Interviewer: A lone phenylalanine sits on a strand amid the loops of this site, on an MRH domain of the human cation-independent mannose-6-phosphate receptor. The binder is a nanobody, numbered sequentially rather than by an antibody scheme.

The target is: DDCQVTNPSTGHLFDLSSLSGRAGFTAAYSEKGLVYMSICGENENCPPGVGACFGQTRISVGKANKRLRYVDQVLQLVYKDGSPCPSKSGLSYKSVISFVCRPEARPTNRPMLISLDKQTCTLFFSWHTPLACEQ

The starting design is: EVQLVESGGGLVQPGGSLTLSCAASGFTFSDYYMAWYRQAPGKKRELVAGITSSGSTYYMDSVKGRFTISRDNAKNSVYLQMNSLRAEDTAVYYCAAADEDDLDSGLYWGQGTLVTVSS

Modelled complex:
Amino acid sequence: DDCQVTNPSTGHLFDLSSLSGRAGFTAAYSEKGLVYMSICGENENCPPGVGACFGQTRISVGKANKRLRYVDQVLQLVYKDGSPCPSKSGLSYKSVISFVCRPEARPTNRPMLISLDKQTCTLFFSWHTPLACEQ
Amino acid sequence: EVQLVESGGGLVQPGGSLTLSCAASGFTFSDYYMAWYRQAPGKKRELVAGITSSGSTYYMDSVKGRFTISRDNAKNSVYLQMNSLRAEDTAVYYCAAADEDDLDSGLYWGQGTLVTVSS
């Protein structure tokens, strides 16, 4: 677990470690709400060990890890075991961060919240970055 | 008028126990997410424990197995039982309430109660 994963079909090494850091990034989730997040590590604005959290309450939407995955041609980081989800008893929040190839992405690029699925208590984020490109 | 009033803080030796209480009024208590936060001098306020309206609980890793959050909807109260206290648990503890439909909306805070863990 080192924020890297190899495409087994091509041998390409994806390495997102340059996006890591406790300062992290923000994404809006509502008109006034935001989510703090770090890639492959905990975020300084969230509880210890937490990779992403709601901004005002600091409620966890997933524990940090460095387990980058390449599954079904999708580069993803999944933060699980967040706080209990109020909308679905028995579930905890989790965050799925998908990284999409954008060869000319700007250095100020940031994650974008795509949706919050209350049935699965999952926050889906997309991040456009040249680091997700094989060429 | 929304009010959250904490009580039960104090001075305790390492290894000791305290129970914090928070009495709530001014909103439909049984519908709200309730939580305890703490803030030590010079540190950021951190979420210690939370409990949903249905009773599901969250704990920060450093307090799991030592702290227990509970709620009594009939008394509009939330509690934090703190056992096996350590010096690093020293902080002002705040009760908070959040609307479960938007966890950054409708956030209410109590005034805080000081917990000091010292020999």

What kind of evidence is there?

Designer: All structures and outcomes are computed predictions, with no experiment to confirm them.

Interviewer: What does L107H do in the binder's CDR3?

Designer: The starting design has no reliable placement on the target, so Leu107 has no known partners. Predicted affinity is about unchanged. Histidine leaves the placement unresolved and is not kept.

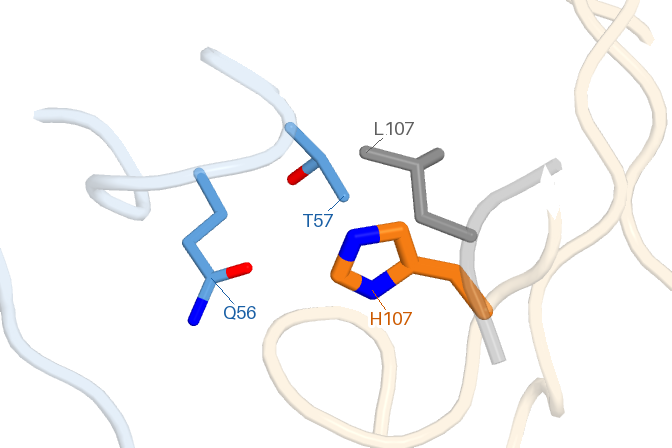
L107H near target Gln56 and Thr57, with the old side chain gray, the new one orange and target residues blue. These views use one predicted model apiece and draw its polar contacts as dashes; the text counts only contacts that most of the models share.

Interviewer: And A98P, early in CDR3?

Designer: Ala98's contacts are likewise unknown. This is a predicted loss. Proline may restrict the loop unfavorably, but there is no trustworthy pose to check.

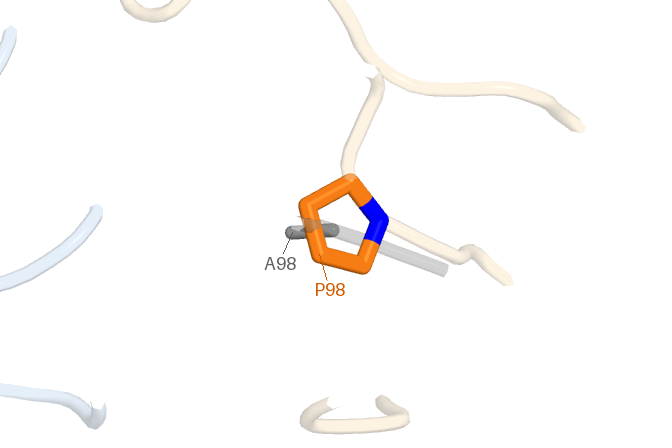
A98P, with the old binder laid onto the new pose and no target residue close enough to draw.

Interviewer: What about T52M+D104Q, spanning CDR2 and CDR3?

Designer: Neither original residue can be placed against the target. The design is predicted to bind worse. Its pose stays uncertain, and either substitution could be responsible.

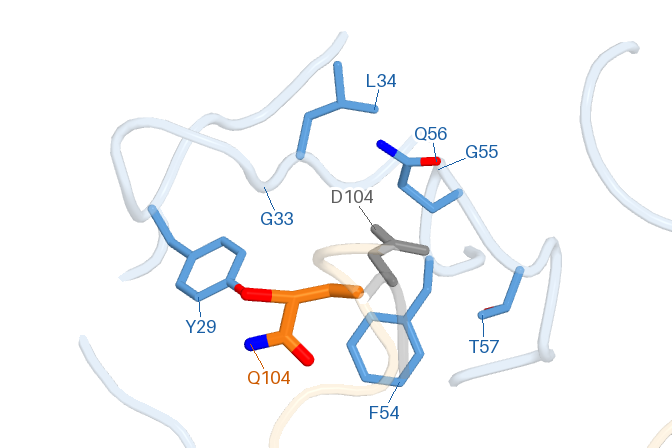
D104Q near target Tyr29, Phe54 and Gln56.

Interviewer: How does Y58M fare in CDR2?

Designer: Tyr58 has no assignable contacts, and the predicted effect is neutral. Exchanging its ring for a flexible chain settles no pose, so tyrosine stays.

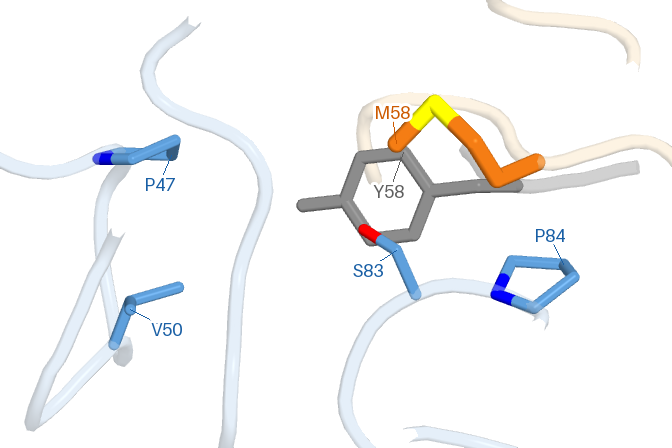
Y58M near target Pro47, Val50, Ser83 and Pro84.

Interviewer: D102Q+D104G removes two negative charges from CDR3. Does that matter?

Designer: What those aspartates touch is unknown, and predicted affinity hardly moves. The placement is still unclear, and the starting sequence remains the working design.

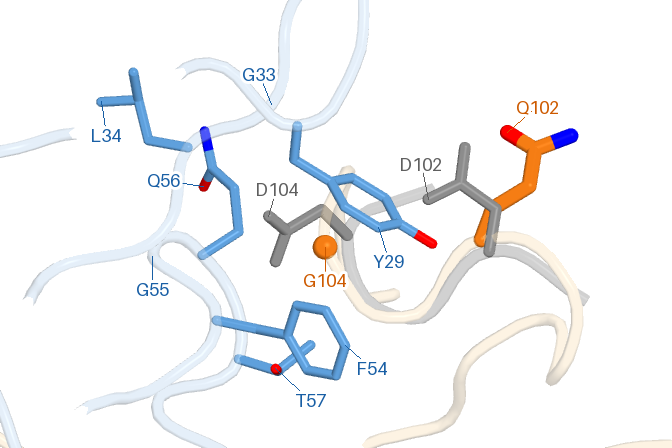
D102Q+D104G with target Tyr29, Phe54 and Gln56.

Interviewer: What comes of Y33G+T52L, in CDR1 and CDR2?

Designer: Again the old contacts are undefined. Predicted affinity is lower. One substitution removes a ring and the other adds bulk, but no dependable structure tells which matters.

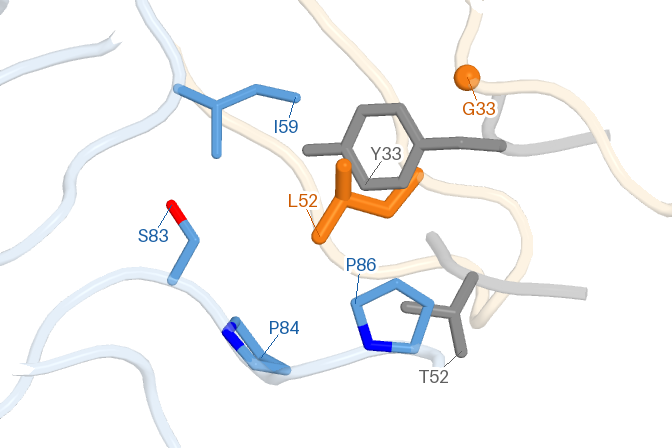
Y33G+T52L near target Ile59, Ser83, Pro84 and Pro86.

Interviewer: And L107V?

Designer: Leu107 still has no defined partners. Valine brings a predicted gain and enters the working design. A credible pose appears, with Val107 grazing target Gln56 and Thr57. Such light contact explains little, though the shorter, beta-branched side chain may help shape CDR3.

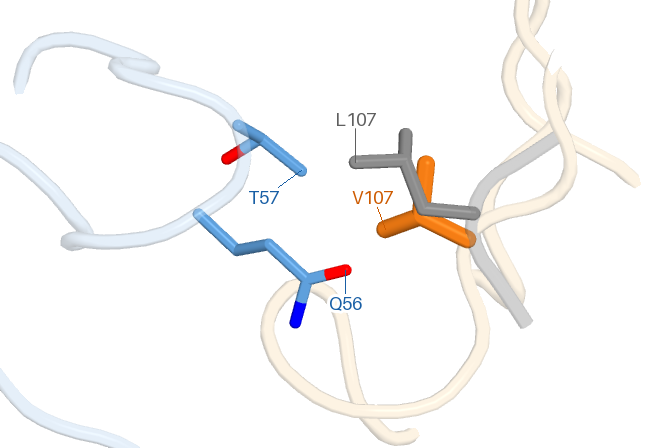
L107V beside target Gln56 and Thr57.

Interviewer: What does D104Y do on that background?

Designer: Binder Asp104 lies against target Tyr29, Gly33, Phe54, Gly55 and Gln56, and hydrogen-bonds to the target backbone at Leu34, Gly55 and Gln56. The predicted effect is negative. The pose becomes uncertain, perhaps because tyrosine cannot reproduce a compact carboxylate's bonds in this loop arrangement.

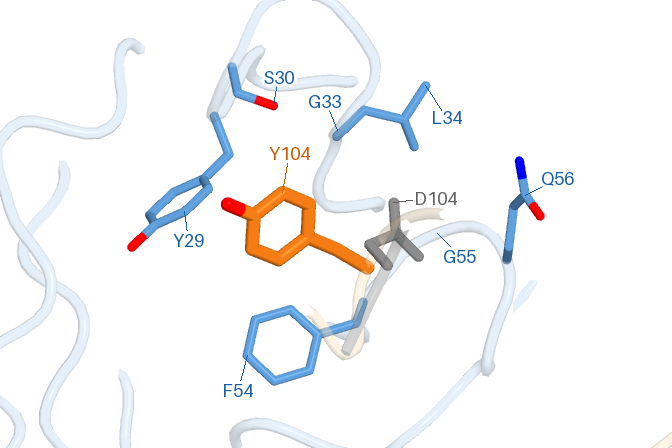
D104Y among target Tyr29, Leu34, Phe54 and Gln56.

Interviewer: What about L103W+V107K?

Designer: Binder Leu103 nestles among target Phe54, Ile59, Pro86 and Tyr93, while Val107 skims target Gln56 and Thr57. This design is expected to be a far weaker binder. No reliable pose survives. Tryptophan may be too bulky, or lysine's charge poorly accommodated, but the two effects cannot be separated.

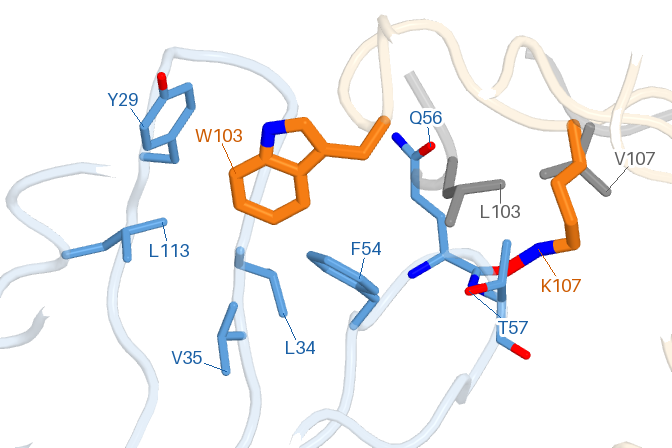
L103W+V107K with target Tyr29, Phe54, Gln56 and Thr57.

Interviewer: Y33F removes just a hydroxyl. What follows?

Designer: Binder Tyr33 rests against target Ile59. Predicted affinity holds level, so tyrosine stays. Phenylalanine keeps that contact, suggesting the ring is enough. Elsewhere, binder Asp102 hydrogen-bonds to target Ser30, and binder Arg45 bonds to the backbone of target Gln56 while nearing the like charge of target Arg58.

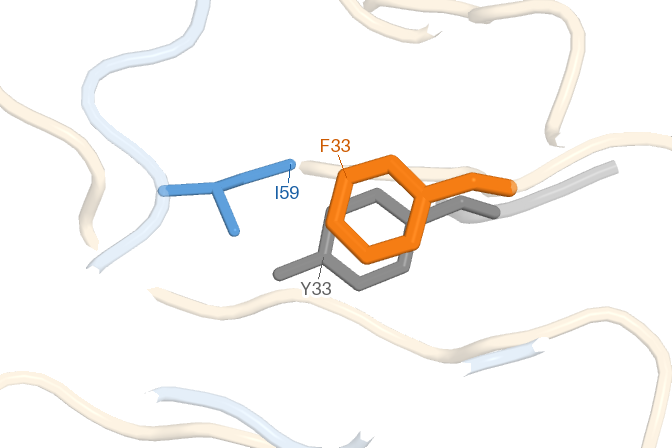
Y33F beside target Ile59.

Interviewer: How about T52Q?

Designer: Binder Thr52 sits against target Pro86. The result is a predicted loss. Gln52 reaches target Ile59 and hydrogen-bonds to target Ser83, and the pose shifts. Binder Tyr33 takes over target Thr57 from framework Tyr37, and framework Leu47 leaves target Ile59. The longer side chain seems to win its bond at the expense of the overall fit.

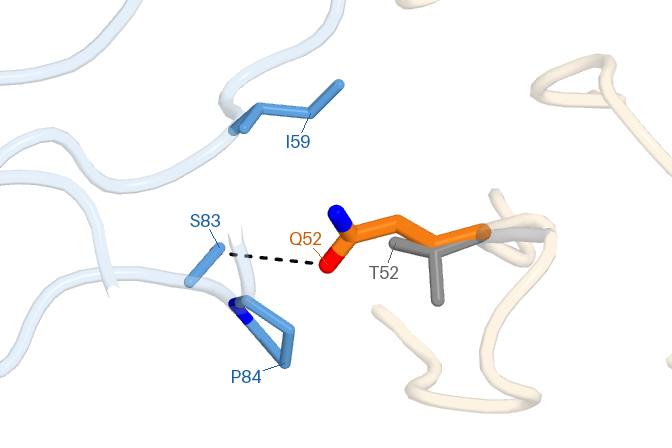
T52Q near target Ile59, Ser83 and Pro84, with the old binder laid onto the new pose.

Interviewer: And S54N, also in CDR2?

Designer: Binder Ser54 only brushes target Ser89. Predicted affinity is higher, and S54N joins L107V in the working design. Asn54 lightly touches target Pro86 as well as Ser89. Its amide may reach that loop more easily, though these contacts are thin evidence.

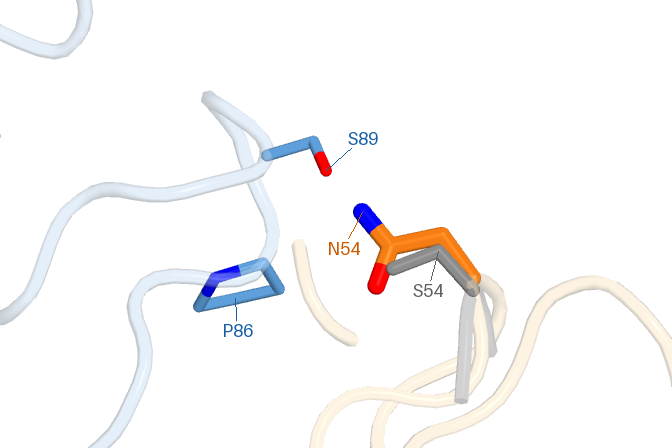
S54N beside target Pro86 and Ser89.

Interviewer: What happens with D104Y+G106N?

Designer: Binder Asp104 holds its backbone hydrogen bonds, now including target Thr57, while Gly106 has no consistent partner. The predicted gain is large, and both substitutions are carried forward.

Tyr104 settles against target Phe54, Thr57, Ile59 and Tyr93, hydrogen-bonding to the last. That largely hydrophobic patch suits a ring. Binder Leu103 gives up target Ile59, Pro86 and Tyr93 for target Tyr29, which its backbone also hydrogen-bonds. Binder Asn54 gains a bond to the backbone of target Pro86, and Asn106 just reaches target Lys32 and Gln56.

Since D104Y alone is a predicted loss, replacing the flexible glycine may favor a loop shape that accommodates tyrosine. But S54N is also present now, so no single substitution earns the credit.

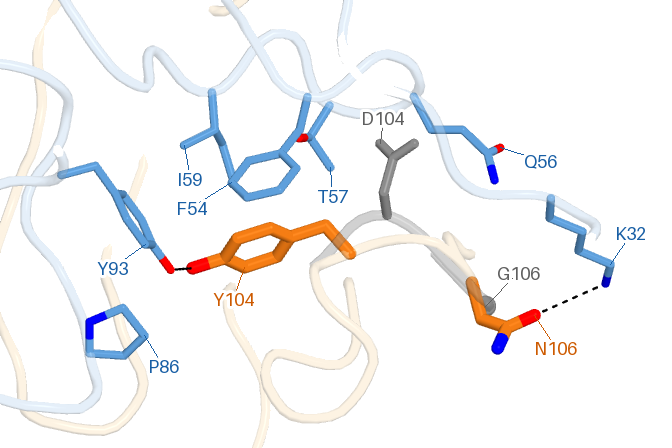
D104Y+G106N with target Lys32, Phe54, Ile59 and Tyr93.

Interviewer: Where does N106D+V107Q lead?

Designer: Binder Asn106 grazes target Lys32 and Gln56, and Val107 now leans on that same glutamine. The design is predicted to bind far worse. Its placement becomes unreliable. The added charge or the loss of valine might unsettle CDR3, but neither is isolated.

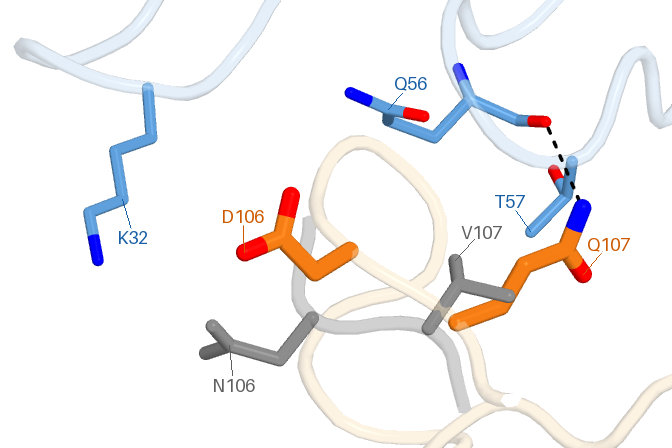
N106D+V107Q near target Lys32, Gln56 and Thr57.

Interviewer: What about Y104M?

Designer: Binder Tyr104 touches target Phe54, Thr57 and Ile59 and bonds to target Tyr93. Predicted affinity is much the same, and tyrosine is retained. Met104 still covers target Phe54 and Ile59, suggesting that hydrophobic contact matters more here than the hydrogen bond. New contacts, such as binder Leu103 with target Leu116, may also compensate.

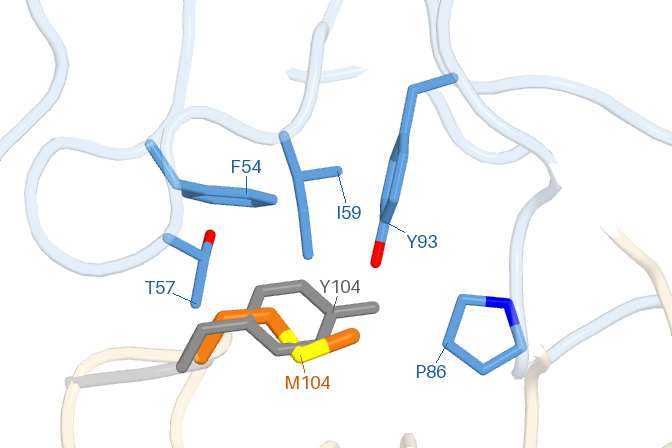
Y104M among target Phe54, Thr57, Ile59 and Tyr93.

Interviewer: And S56F in CDR2?

Designer: Binder Ser56 lies against target Pro84. The predicted effect is negative. Phe56 keeps that contact and adds target Gly90. Other contacts form too, although binder Ser105 leaves target Lys32. These changes don't clearly explain the loss.

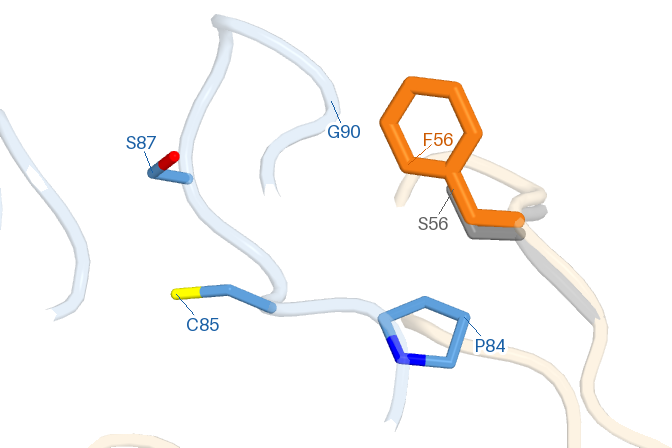
S56F near target Pro84, Cys85, Ser87 and Gly90.

Interviewer: How does N106Y compare?

Designer: Binder Asn106 has only glancing contact with target Lys32 and Gln56. There is no appreciable predicted change, so asparagine stays. Tyr106 lies along target Lys32 while binder Ser105 loses it, possibly an even trade.

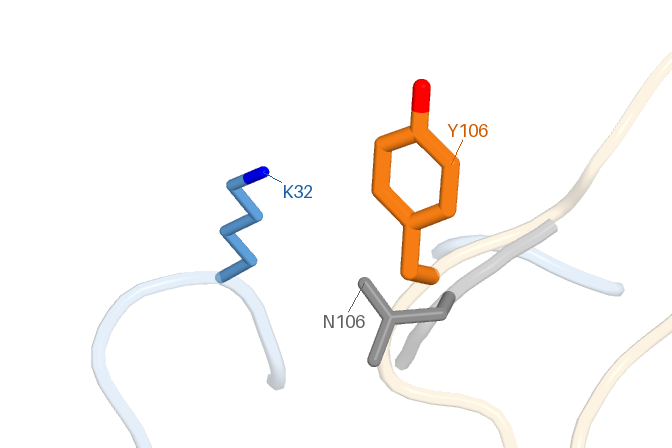
N106Y beside target Lys32.

Interviewer: What does L103Y do?

Designer: Binder Leu103 contacts target Tyr29 and Phe54, with its backbone bonded to the former. The design is predicted to bind about equally well, and leucine stays. Tyr103 preserves those interactions and extends to target Leu116 and Lys118, so there seems to be room for a ring but little reward.

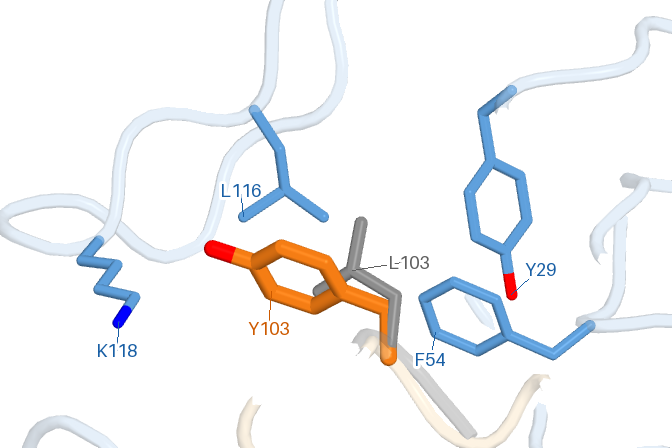
L103Y with target Tyr29, Phe54, Leu116 and Lys118.

Interviewer: Which design comes out best overall?

Designer: S54N+D104Y+G106N+L107V, which has a confidently modelled interface and is expected to be a far stronger binder than the start.

Its sequence is: EVQLVESGGGLVQPGGSLTLSCAASGFTFSDYYMAWYRQAPGKKRELVAGITSNGSTYYMDSVKGRFTISRDNAKNSVYLQMNSLRAEDTAVYYCAAADEDDLYSNVYWGQGTLVTVSS

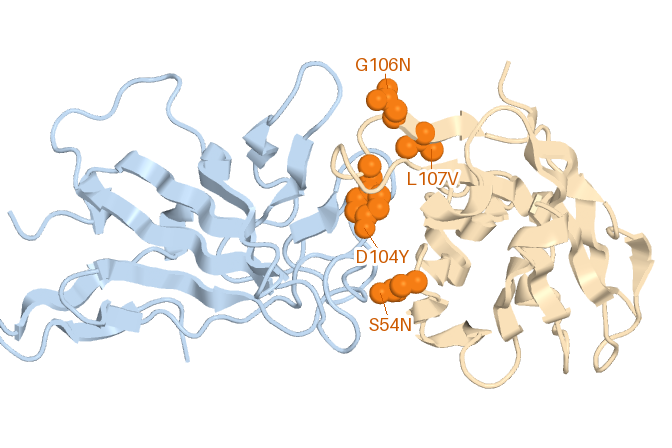
The whole final complex, with the target pale blue, the binder pale orange and side chains that differ from the start as orange spheres.

Interviewer: So what does this target want from a binder?

Designer: The predictions favor hydrophobic cover for target Phe54 and Ile59. In the final CDR3 arrangement, tyrosine or methionine at binder position 104 supplies it, while leucine or tyrosine at 103 spans target Tyr29 and Phe54. Valine is preferred at 107, against target Gln56, and 106 accepts asparagine or tyrosine.

Around that core, a ring at binder position 33 and framework Leu47 meet target Ile59, and framework Tyr37 bonds to the backbone of target Thr57. Along target Pro84 and Pro86, the predictions favor small polar binder residues: Thr52, Asn54 and Ser56.

They argue against longer side chains at binder position 52, phenylalanine at 56, proline at 98, and the pairs L103W+V107K and N106D+V107Q. They also caution against introducing Tyr104 by itself, since its predicted benefit appears only alongside other substitutions.